Client: A histidine on one of the target's helices sits in the middle of the site I care about. The target is the BRCT domain of DNA ligase from Hamiltonella defensa subsp. Acyrthosiphon pisum, and the binder is a nanobody.

The target sequence is: KPNHPFRDKTVVLTGSLNAFTRDDLKAHLISLGAKVSGSVSKKTDFLIAGENPGSKAQKAEKSGIKIMNEPELIEFLKALKPEGTKV

The starting nanobody is: EVQLVESGGGVVQPGGSLRLSCAASGFALRDFNNYWYRQAAGIERELIASINNYGGIWYVDSVKGRFTISRDNSENTMYLQMNSLRAEDTGLYYCTAFDIGRILRSGLPGRRYWGQGTLVTVSS

The two are predicted to dock like this:
């Protein structure tokens, strides 16, 4: 029973991110139980499209795969855990 | 000043155990996503274990059942208990902490802090 919507999901990252580096976002998604893949396939659950995402975003759209940009991803992550982190 | 300091590395025979520590200062580890990475000679560093800011734990398949990540909030220290060590586990082990809260609360780029690493050598 997953207690996080990314658990056991396959995610593809493409394009350039502003708030995350690609490595930081990959590590965070992996920590939530996701599998991060380099290519879009029928097993892909989400594509995270940064700036200039190229053909992977078009393939994901044509295949009906959910696409999120970086601001949408950040809002999604905020909804999953209440704010409490100190800085 | 923000610091992460790893310790506990050393030389051990296959099948042995080591416990790595990552002591943090300048911030509370529990508020960050915390990670162990390792890097063998000639290879890119690999994420092997994590404990995130809400307590979720993850391991790469090659260490599941052998390694245990934990965090002691009163000591502001993260640990990696490594059992049943193999030659392939040899490498430089780093702890990191990533300030995901900076992204989620303010929309500013996150910050990641790294330790200098502690060497683990598994050899007969």
């Amino acid at each position: 029973k997953p207690n996080h919507p990314f658990r056991d999901k396959t995610v593809v990252l493409t394009g350039s991110l502003n708030a995350f580096t690609r490595d930081d976002l990959k590590a965070h998604l992996i920590s939530l139980g996701a599998k991060v893949s380099g290519s879009v396939s029928k097993k892909t659950d989400f594509l995270i499209a940064g700036e200039n995402p190229g053909s992977k975003a078009q393939k994901a759209e044509k295949s009906g795969i959910k696409i999120m940009n970086e601001p949408e991803l950040i809002e999604f992550l905020k909804a999953l855990k209440p704010e409490g982190t100190k800085v | 000043e923000v610091q992460l300091v790893e310790s506990g590395g050393g030389v051990v025979q296959p099948g042995g155990s080591l416990r790595l520590s990552c002591a943090a200062s300048g911030f509370a580890l529990r508020d960050f996503n915390n990670y162990w990475y390792r890097q063998a000679a000639g290879i890119e560093r690999e994420l092997i274990a994590s404990i995130n800011n809400y307590g979720g734990i993850w391991y790469v398949d090659s260490v599941k059942g052998r390694f245990t990540i934990s965090r002691d909030n009163s000591e502001n220290t993260m640990y990696l208990q490594m059992n049943s060590l193999r030659a392939e586990d040899t490498g430089l082990y780093y702890c990191t902490a990533f300030d995901i809260g900076r992204i989620l609360r303010s929309g500013l780029p996150g910050r990641r802090y790294w330790g200098q690493g502690t060497l683990v050598t598994v050899s007969s």

Consultant: That is target H28, numbering each chain sequentially rather than by an antibody scheme. The structures and outcomes here are all computed, so experiments might show something different. We compare each nanobody mutant with the template, meaning the best design so far.

Client: Binder D99 has no lasting contact, while L104, also in CDR3, rests against target K78. Should D99R/L104F go into affinity maturation?

Consultant: No; it is predicted to undermine binding. The mutant has no reliable pose, so contacts cannot tell us whether the reversed charge or the bulkier ring is responsible.

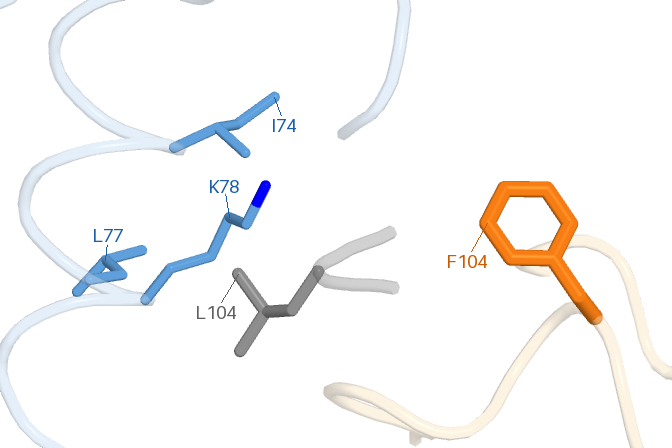
L104F overlaid on the template's pose near target I74, L77 and K78, with the old side chain gray, the new one orange and target residues blue. Dashes in these pictures mark polar contacts in a single prediction; the description keeps to bonds found in a majority of the models.

Client: Binder R30, in CDR1, also lacks a steady partner. Is R30D/D99P a help, a hindrance or neither?

Consultant: A hindrance, by prediction, and again the placement is uncertain. Proline might restrict the shape of CDR3, but its effect cannot be separated from the charge reversal.

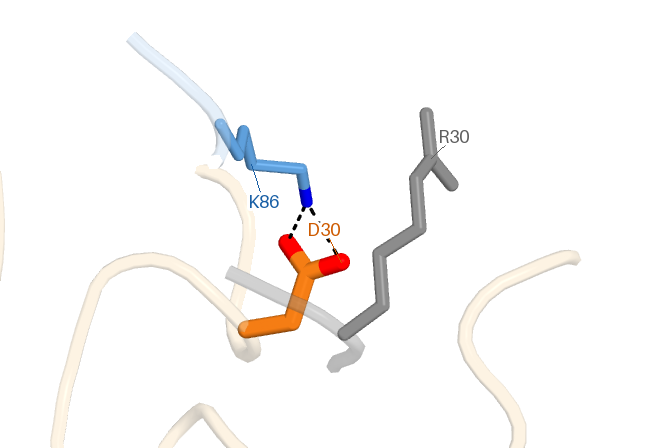
R30D shown with target K86.

Client: Binder S50 grazes target S31, and binder R112 forms a salt bridge with target D24. Should we expect S50K/R112K to improve things?

Consultant: No, expect a decline, with no dependable pose to inspect. Lysine keeps the charge at 112 but lacks arginine's forked end, which pairs well with a carboxylate. A long side chain at 50 could also crowd the interface.

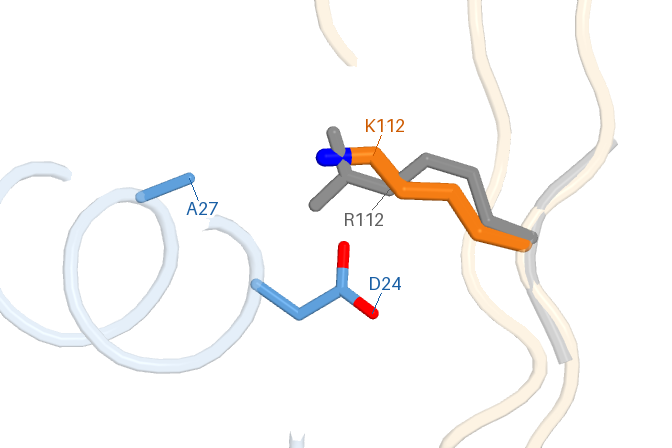
R112K overlaid on the template's pose, with target D24 and A27.

Client: In CDR2, N53 brushes target K81 and W58 lies against target I30. Is N53V/W58I an upgrade?

Consultant: Yes, a large predicted upgrade, and it becomes the template. V53 has no steady contact, I58 sits against target S31 and G33, and binder Y35 gains a hydrogen bond to the backbone of target H28. The nanobody may seat better on that helix, though neither substitution can take the credit alone.

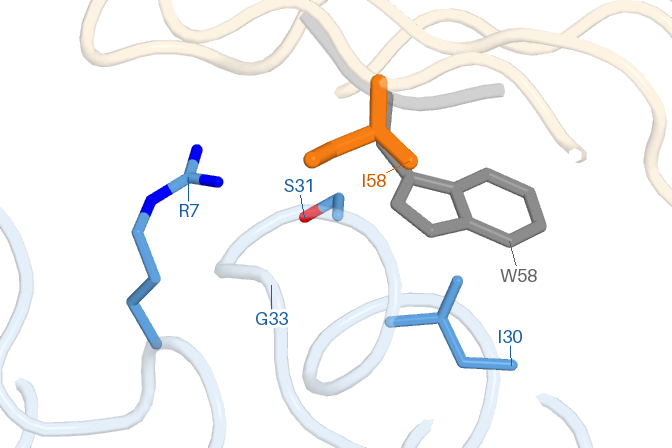
W58I with target R7, I30, S31 and G33.

Client: Binder Y35 leans on target A27 and hydrogen-bonds to the backbone there and at H28. Binder F98 covers target F20 and D24. Should Y35V/F98N go forward?

Consultant: No; predicted binding falls sharply. V35 loses hold of the target, while N98 touches and hydrogen-bonds to D24 but gives up F20. The new polar contact apparently cannot replace the reach and surface of the aromatic rings.

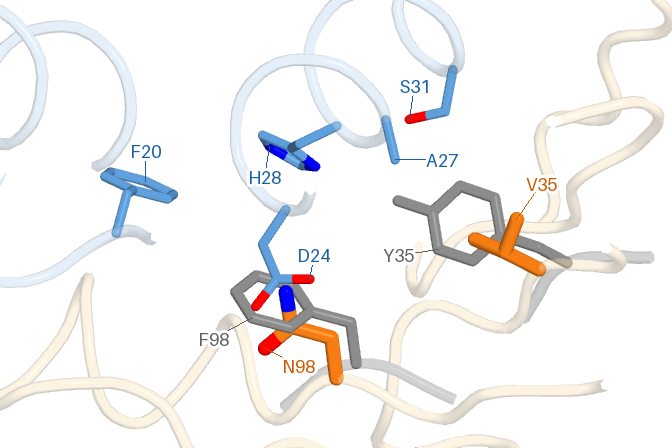
Y35V/F98N with target F20, D24, A27, H28 and S31.

Client: G101 in CDR3 makes no consistent contact. What is your verdict on G101L?

Consultant: A help, in the predictions, so L101 joins the template. It has no consistent contact either, although binder N52 now meets target S31. Replacing a flexible glycine may steady the loop, but the contacts offer no direct explanation.

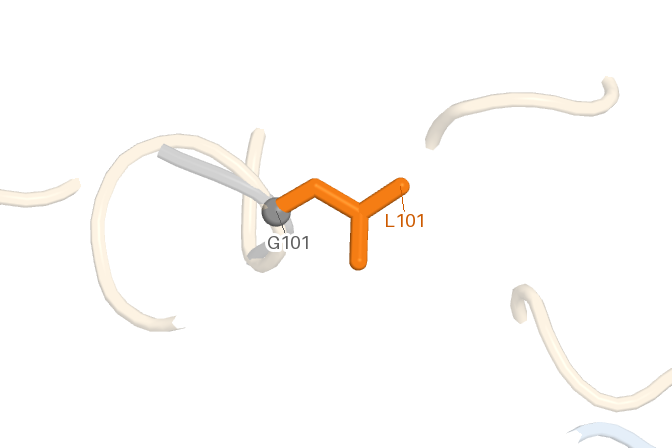
G101L, with no target residue near enough to draw.

Client: Binder S50 still skims target S31, and Y54 in CDR2 nestles among target L32, L80, K81 and P82. Would S50L/Y54V improve the binder?

Consultant: No, expect a steep decline. L50 presses on S31, but V54 has no stable partner, and framework L47 comes off target A27. Valine is probably too short to fill the tyrosine's largely hydrophobic niche, though L50 may contribute.

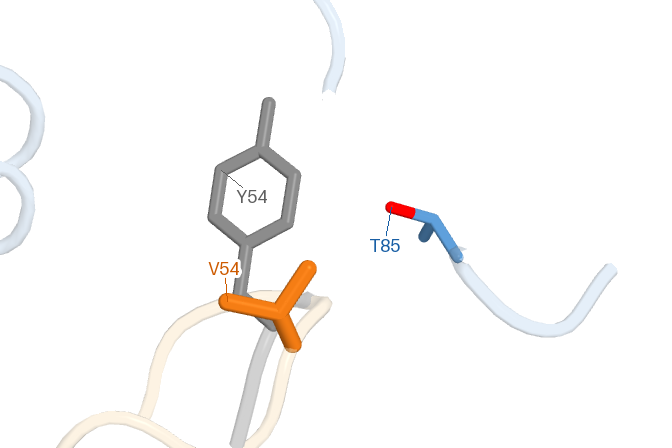
Y54V with target T85, the old binder overlaid on the new pose.

Client: Binder G55 only just reaches target E83. Is G55N an upgrade?

Consultant: No, it is modelled as a sideways move, and we keep glycine. N55 finds no regular partner, which suggests the added amide has little to do here.

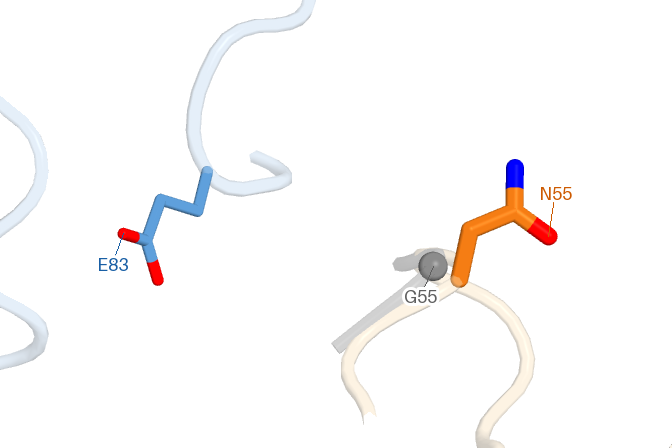
G55N with target E83.

Client: Binder L104 now lies against target L77 and K78. Does L104E belong in the maturation round?

Consultant: No; it is expected to weaken binding. E104 keeps K78 but loses L77, while binder P109 picks up target A19. This is a lone substitution, so I infer that leucine's hydrophobic contact is worth more than a negative charge near the lysine.

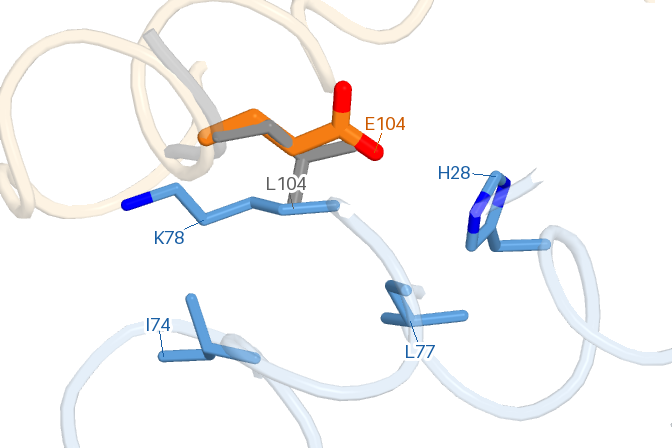
L104E with target H28, I74, L77 and K78.

Client: Binder I58 touches target S31 and G33, while binder R102 has no settled contact. Does I58Y/R102G help or hinder?

Consultant: It greatly hinders predicted binding. Y58 moves to target I30, and binder P109 meets target A19. However, binder Y35 loses its backbone hydrogen bonds and binder I103 leaves target I74. Glycine might loosen CDR3 next to I103, although the pair leaves the cause open.

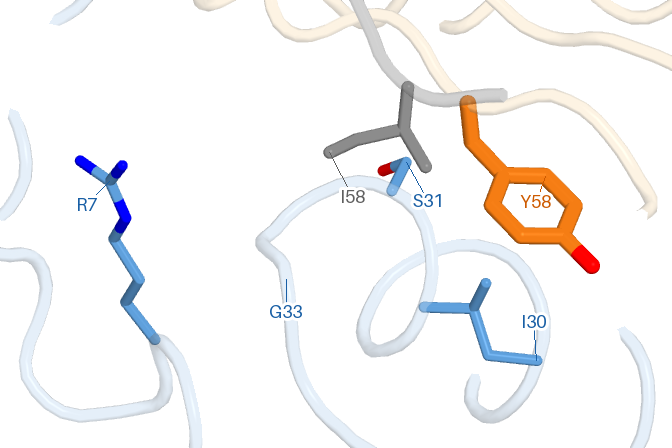
I58Y with target R7, I30, S31 and G33.

Client: Binder Y54 occupies its niche by target L32 and L80, and binder I103 contacts target A19, F20 and I74. Should we expect a gain from Y54S/I103L?

Consultant: No, expect a large loss. L103 keeps the same partners, but S54 merely grazes target S31 and E83. The nanobody shifts: its Y35 trades target A27 for D24, its Y37 bonds to target D23, and its N33 releases target H28. Losing the ring at 54 seems the likelier cause.

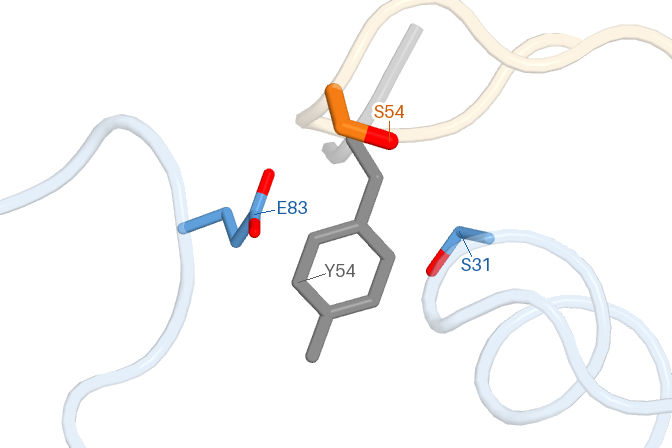
Y54S with target S31 and E83, the old binder overlaid on the new pose.

Client: In the template, N33 hydrogen-bonds to target H28, and Y54 fills that same niche. Is N33H/Y54D an upgrade?

Consultant: No, a severe predicted downgrade. H33 still bonds to H28, but D54 holds nothing steadily and the pose moves. Binder Y35 loses its backbone bonds and meets target D24, while binder I58 replaces L47 against target A27. A short, charged side chain probably suits the niche poorly, consistent with the other mutants lacking Y54.

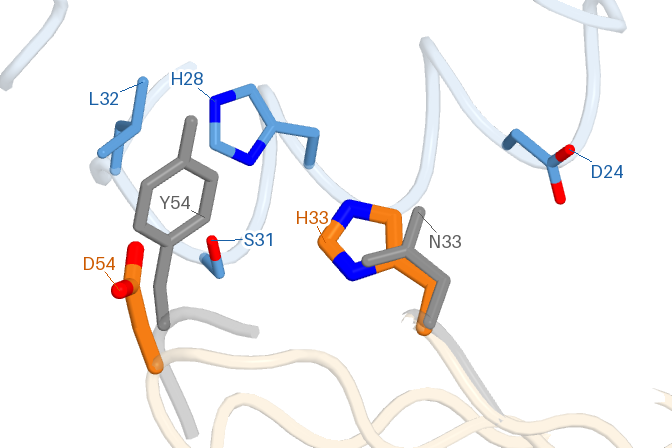
N33H/Y54D with target D24, H28, S31 and L32, the old binder overlaid on the new pose.

Client: Back at binder L104, against target L77 and K78, should L104D go forward?

Consultant: No; computed binding is much poorer, and no trustworthy pose emerges. Aspartate carries glutamate's charge with even less hydrocarbon, which may explain why it fares worse on this patch.

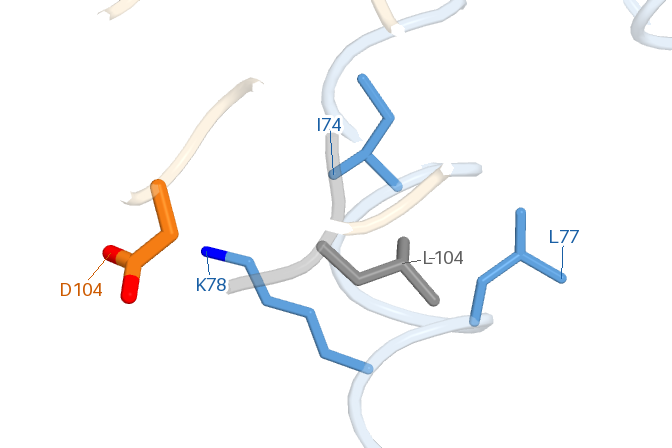
L104D overlaid on the template's pose, with target I74, L77 and K78.

Client: With binder N33 bonded to target H28, and binder I58 on target S31 and G33, how do you judge N33D/I58W?

Consultant: A predicted help, and both enter the template. D33 keeps the H28 bond and W58 returns to target I30. Binder D31 now bonds to the backbone of target T85 and touches K86, which also forms a salt bridge with binder D99. Binder Y35 loses its bond to target A27. Aspartate may be a better hydrogen-bond acceptor for the histidine, but its effect is not isolated.

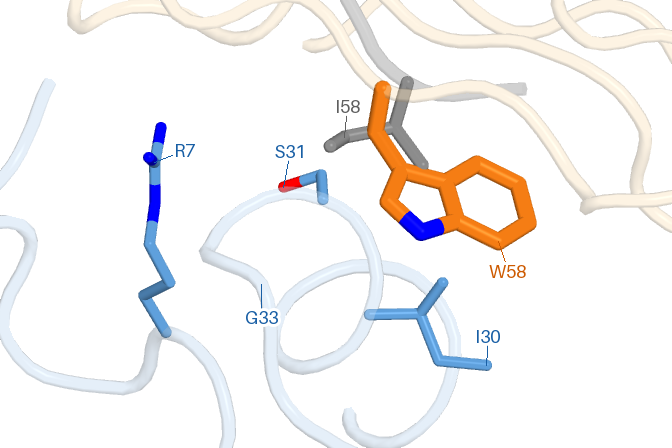
I58W with target R7, I30, S31 and G33.

Client: Binder W58 now rests on target I30, and binder L104 on target L77 and K78. Would W58V/L104E bring an improvement?

Consultant: No, a decline is expected. V58 touches target S31, and E104 keeps K78 and forms a salt bridge with target K81, but loses L77. Binder Y35 regains its bond to target A27, while binder D31 leaves target T85 and K86, and binder V53 leaves target P82. Even with a salt bridge, glutamate seems a poor exchange for leucine.

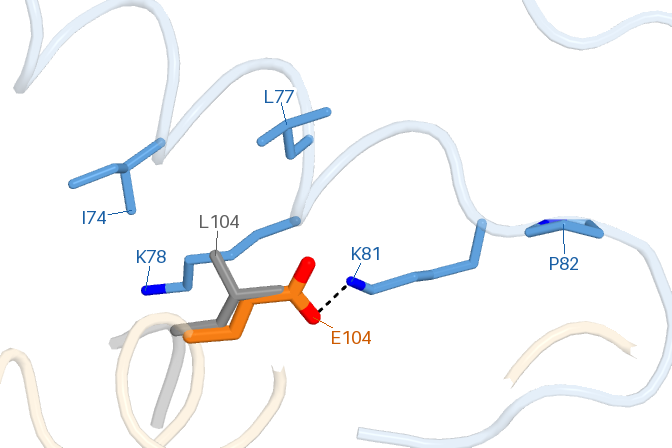
L104E with target I74, L77, K78, K81 and P82.

Client: Binder A28 has no persistent contact, and W58 is on target I30. Is A28T/W58Y an upgrade?

Consultant: No, predicted binding is about level, so the template stays. T28 finds no partner and Y58 keeps I30, suggesting that either ring serves. That also casts suspicion on R102G in the earlier pair, although the template differs.

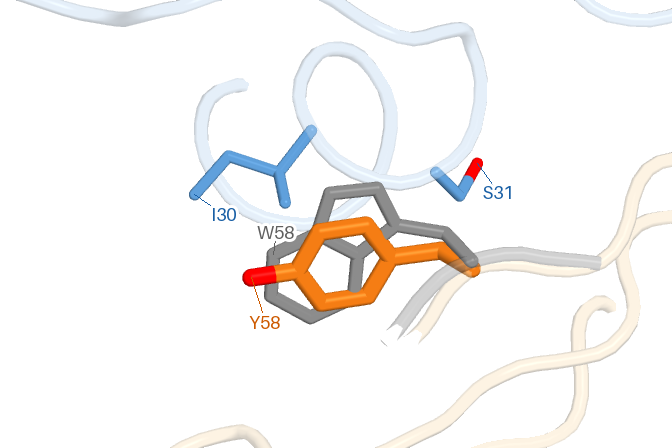
W58Y with target I30 and S31.

Client: Binder D99 pairs with target K86, and binder L104 covers target L77 and K78. Should D99I/L104R go into maturation?

Consultant: No; it is predicted to undermine binding badly, and its placement is unresolved. Isoleucine cannot form the salt bridge, and arginine would bring positive charge near target lysines. Either could matter.

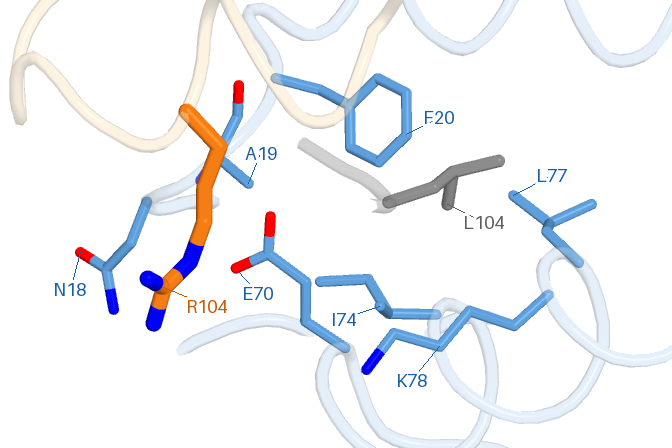
L104R overlaid on the template's pose, with target residues including F20, I74, L77 and K78.

Client: Binder N52 hydrogen-bonds to the side chain and backbone of target S31. Binder R105 bonds to the backbone of target P82, G84 and K86 and touches V87. What is your verdict on N52H/R105Y?

Consultant: A major hindrance, as modelled, with no convincing pose. Tyrosine probably cannot reproduce arginine's spread of hydrogen-bond donors along the target's tail, and histidine may not fit where asparagine does.

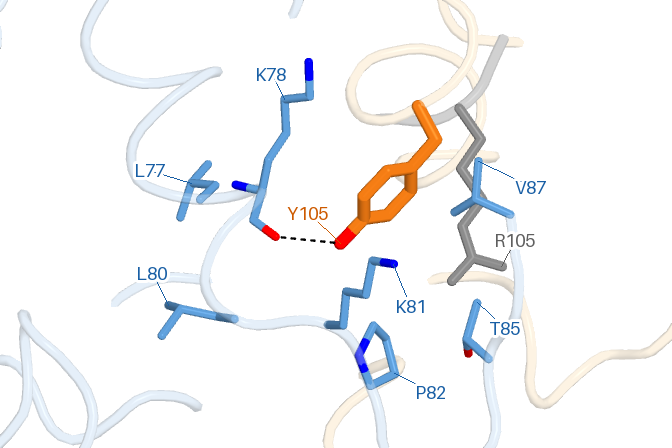
R105Y with target residues including K81, P82, T85 and V87.

Client: Binder W58 meets target I30, and binder I100 sits against target F20 and H28. Should W58M/I100F improve binding?

Consultant: No, expect a large drop. M58 touches target I30 and S31, and F100 adds target L77 to its partners. But binder Y35 loses its bond to target H28, binder L47 leaves I30, and binder D99 loses its salt bridge. The larger ring may wedge the surfaces apart, though methionine could share the blame.

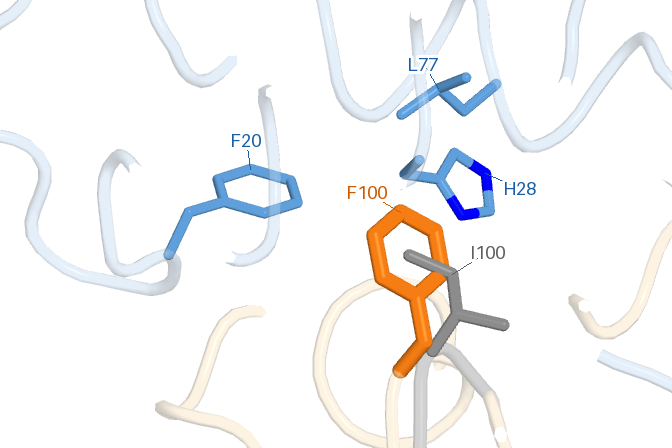
I100F with target F20, H28 and L77.

Client: Which design comes out on top?

Consultant: The template carrying N33D/N53V/G101L, with position 58 back at tryptophan. It is predicted to bind far better than the start, and its interface is modelled with confidence.

Its sequence is: EVQLVESGGGVVQPGGSLRLSCAASGFALRDFDNYWYRQAAGIERELIASINVYGGIWYVDSVKGRFTISRDNSENTMYLQMNSLRAEDTGLYYCTAFDILRILRSGLPGRRYWGQGTLVTVSS

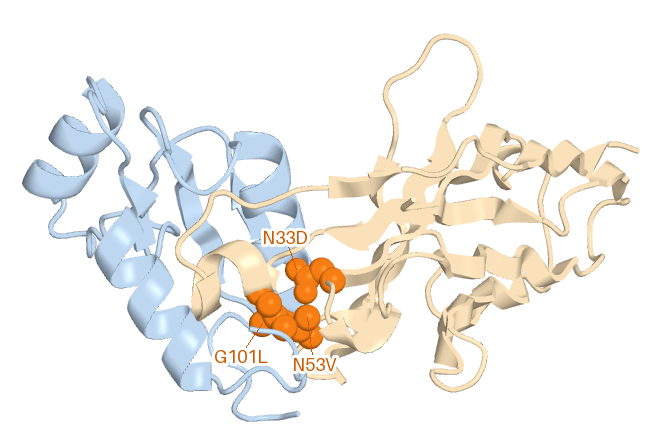
The whole final complex, with the target pale blue, the binder pale orange and the side chains that differ from the start as orange spheres.

Client: So what does this target want from a binder?

Consultant: Along the helix bearing target H28, the predictions favor well-placed polar groups: binder D33 for the histidine, Y35 for its backbone, N52 for target S31 and R112 for target D24. Beside them, they favor hydrophobic side chains that fit. These include the binder's aromatic F98 and aliphatic I100 and I103 around target F20, its Y54 ring between target L32 and L80, and its L104 against target L77. Tryptophan or tyrosine at binder position 58 can cover target I30.

The best model also holds the target's tail, from P82 to V87. Binder V53 and L101 both touch it in this design, the acidic D31 and D99 engage target K86, and binder R105 and S106 hydrogen-bond to its backbone.

The clearest thing to avoid is an acidic residue at binder position 104. The other warnings come from paired substitutions and are less certain, but the predictions disfavor mutants that remove the rings at 35, 54 or 98, enlarge 50 or 100, put glycine at 102, or replace N52 and R105.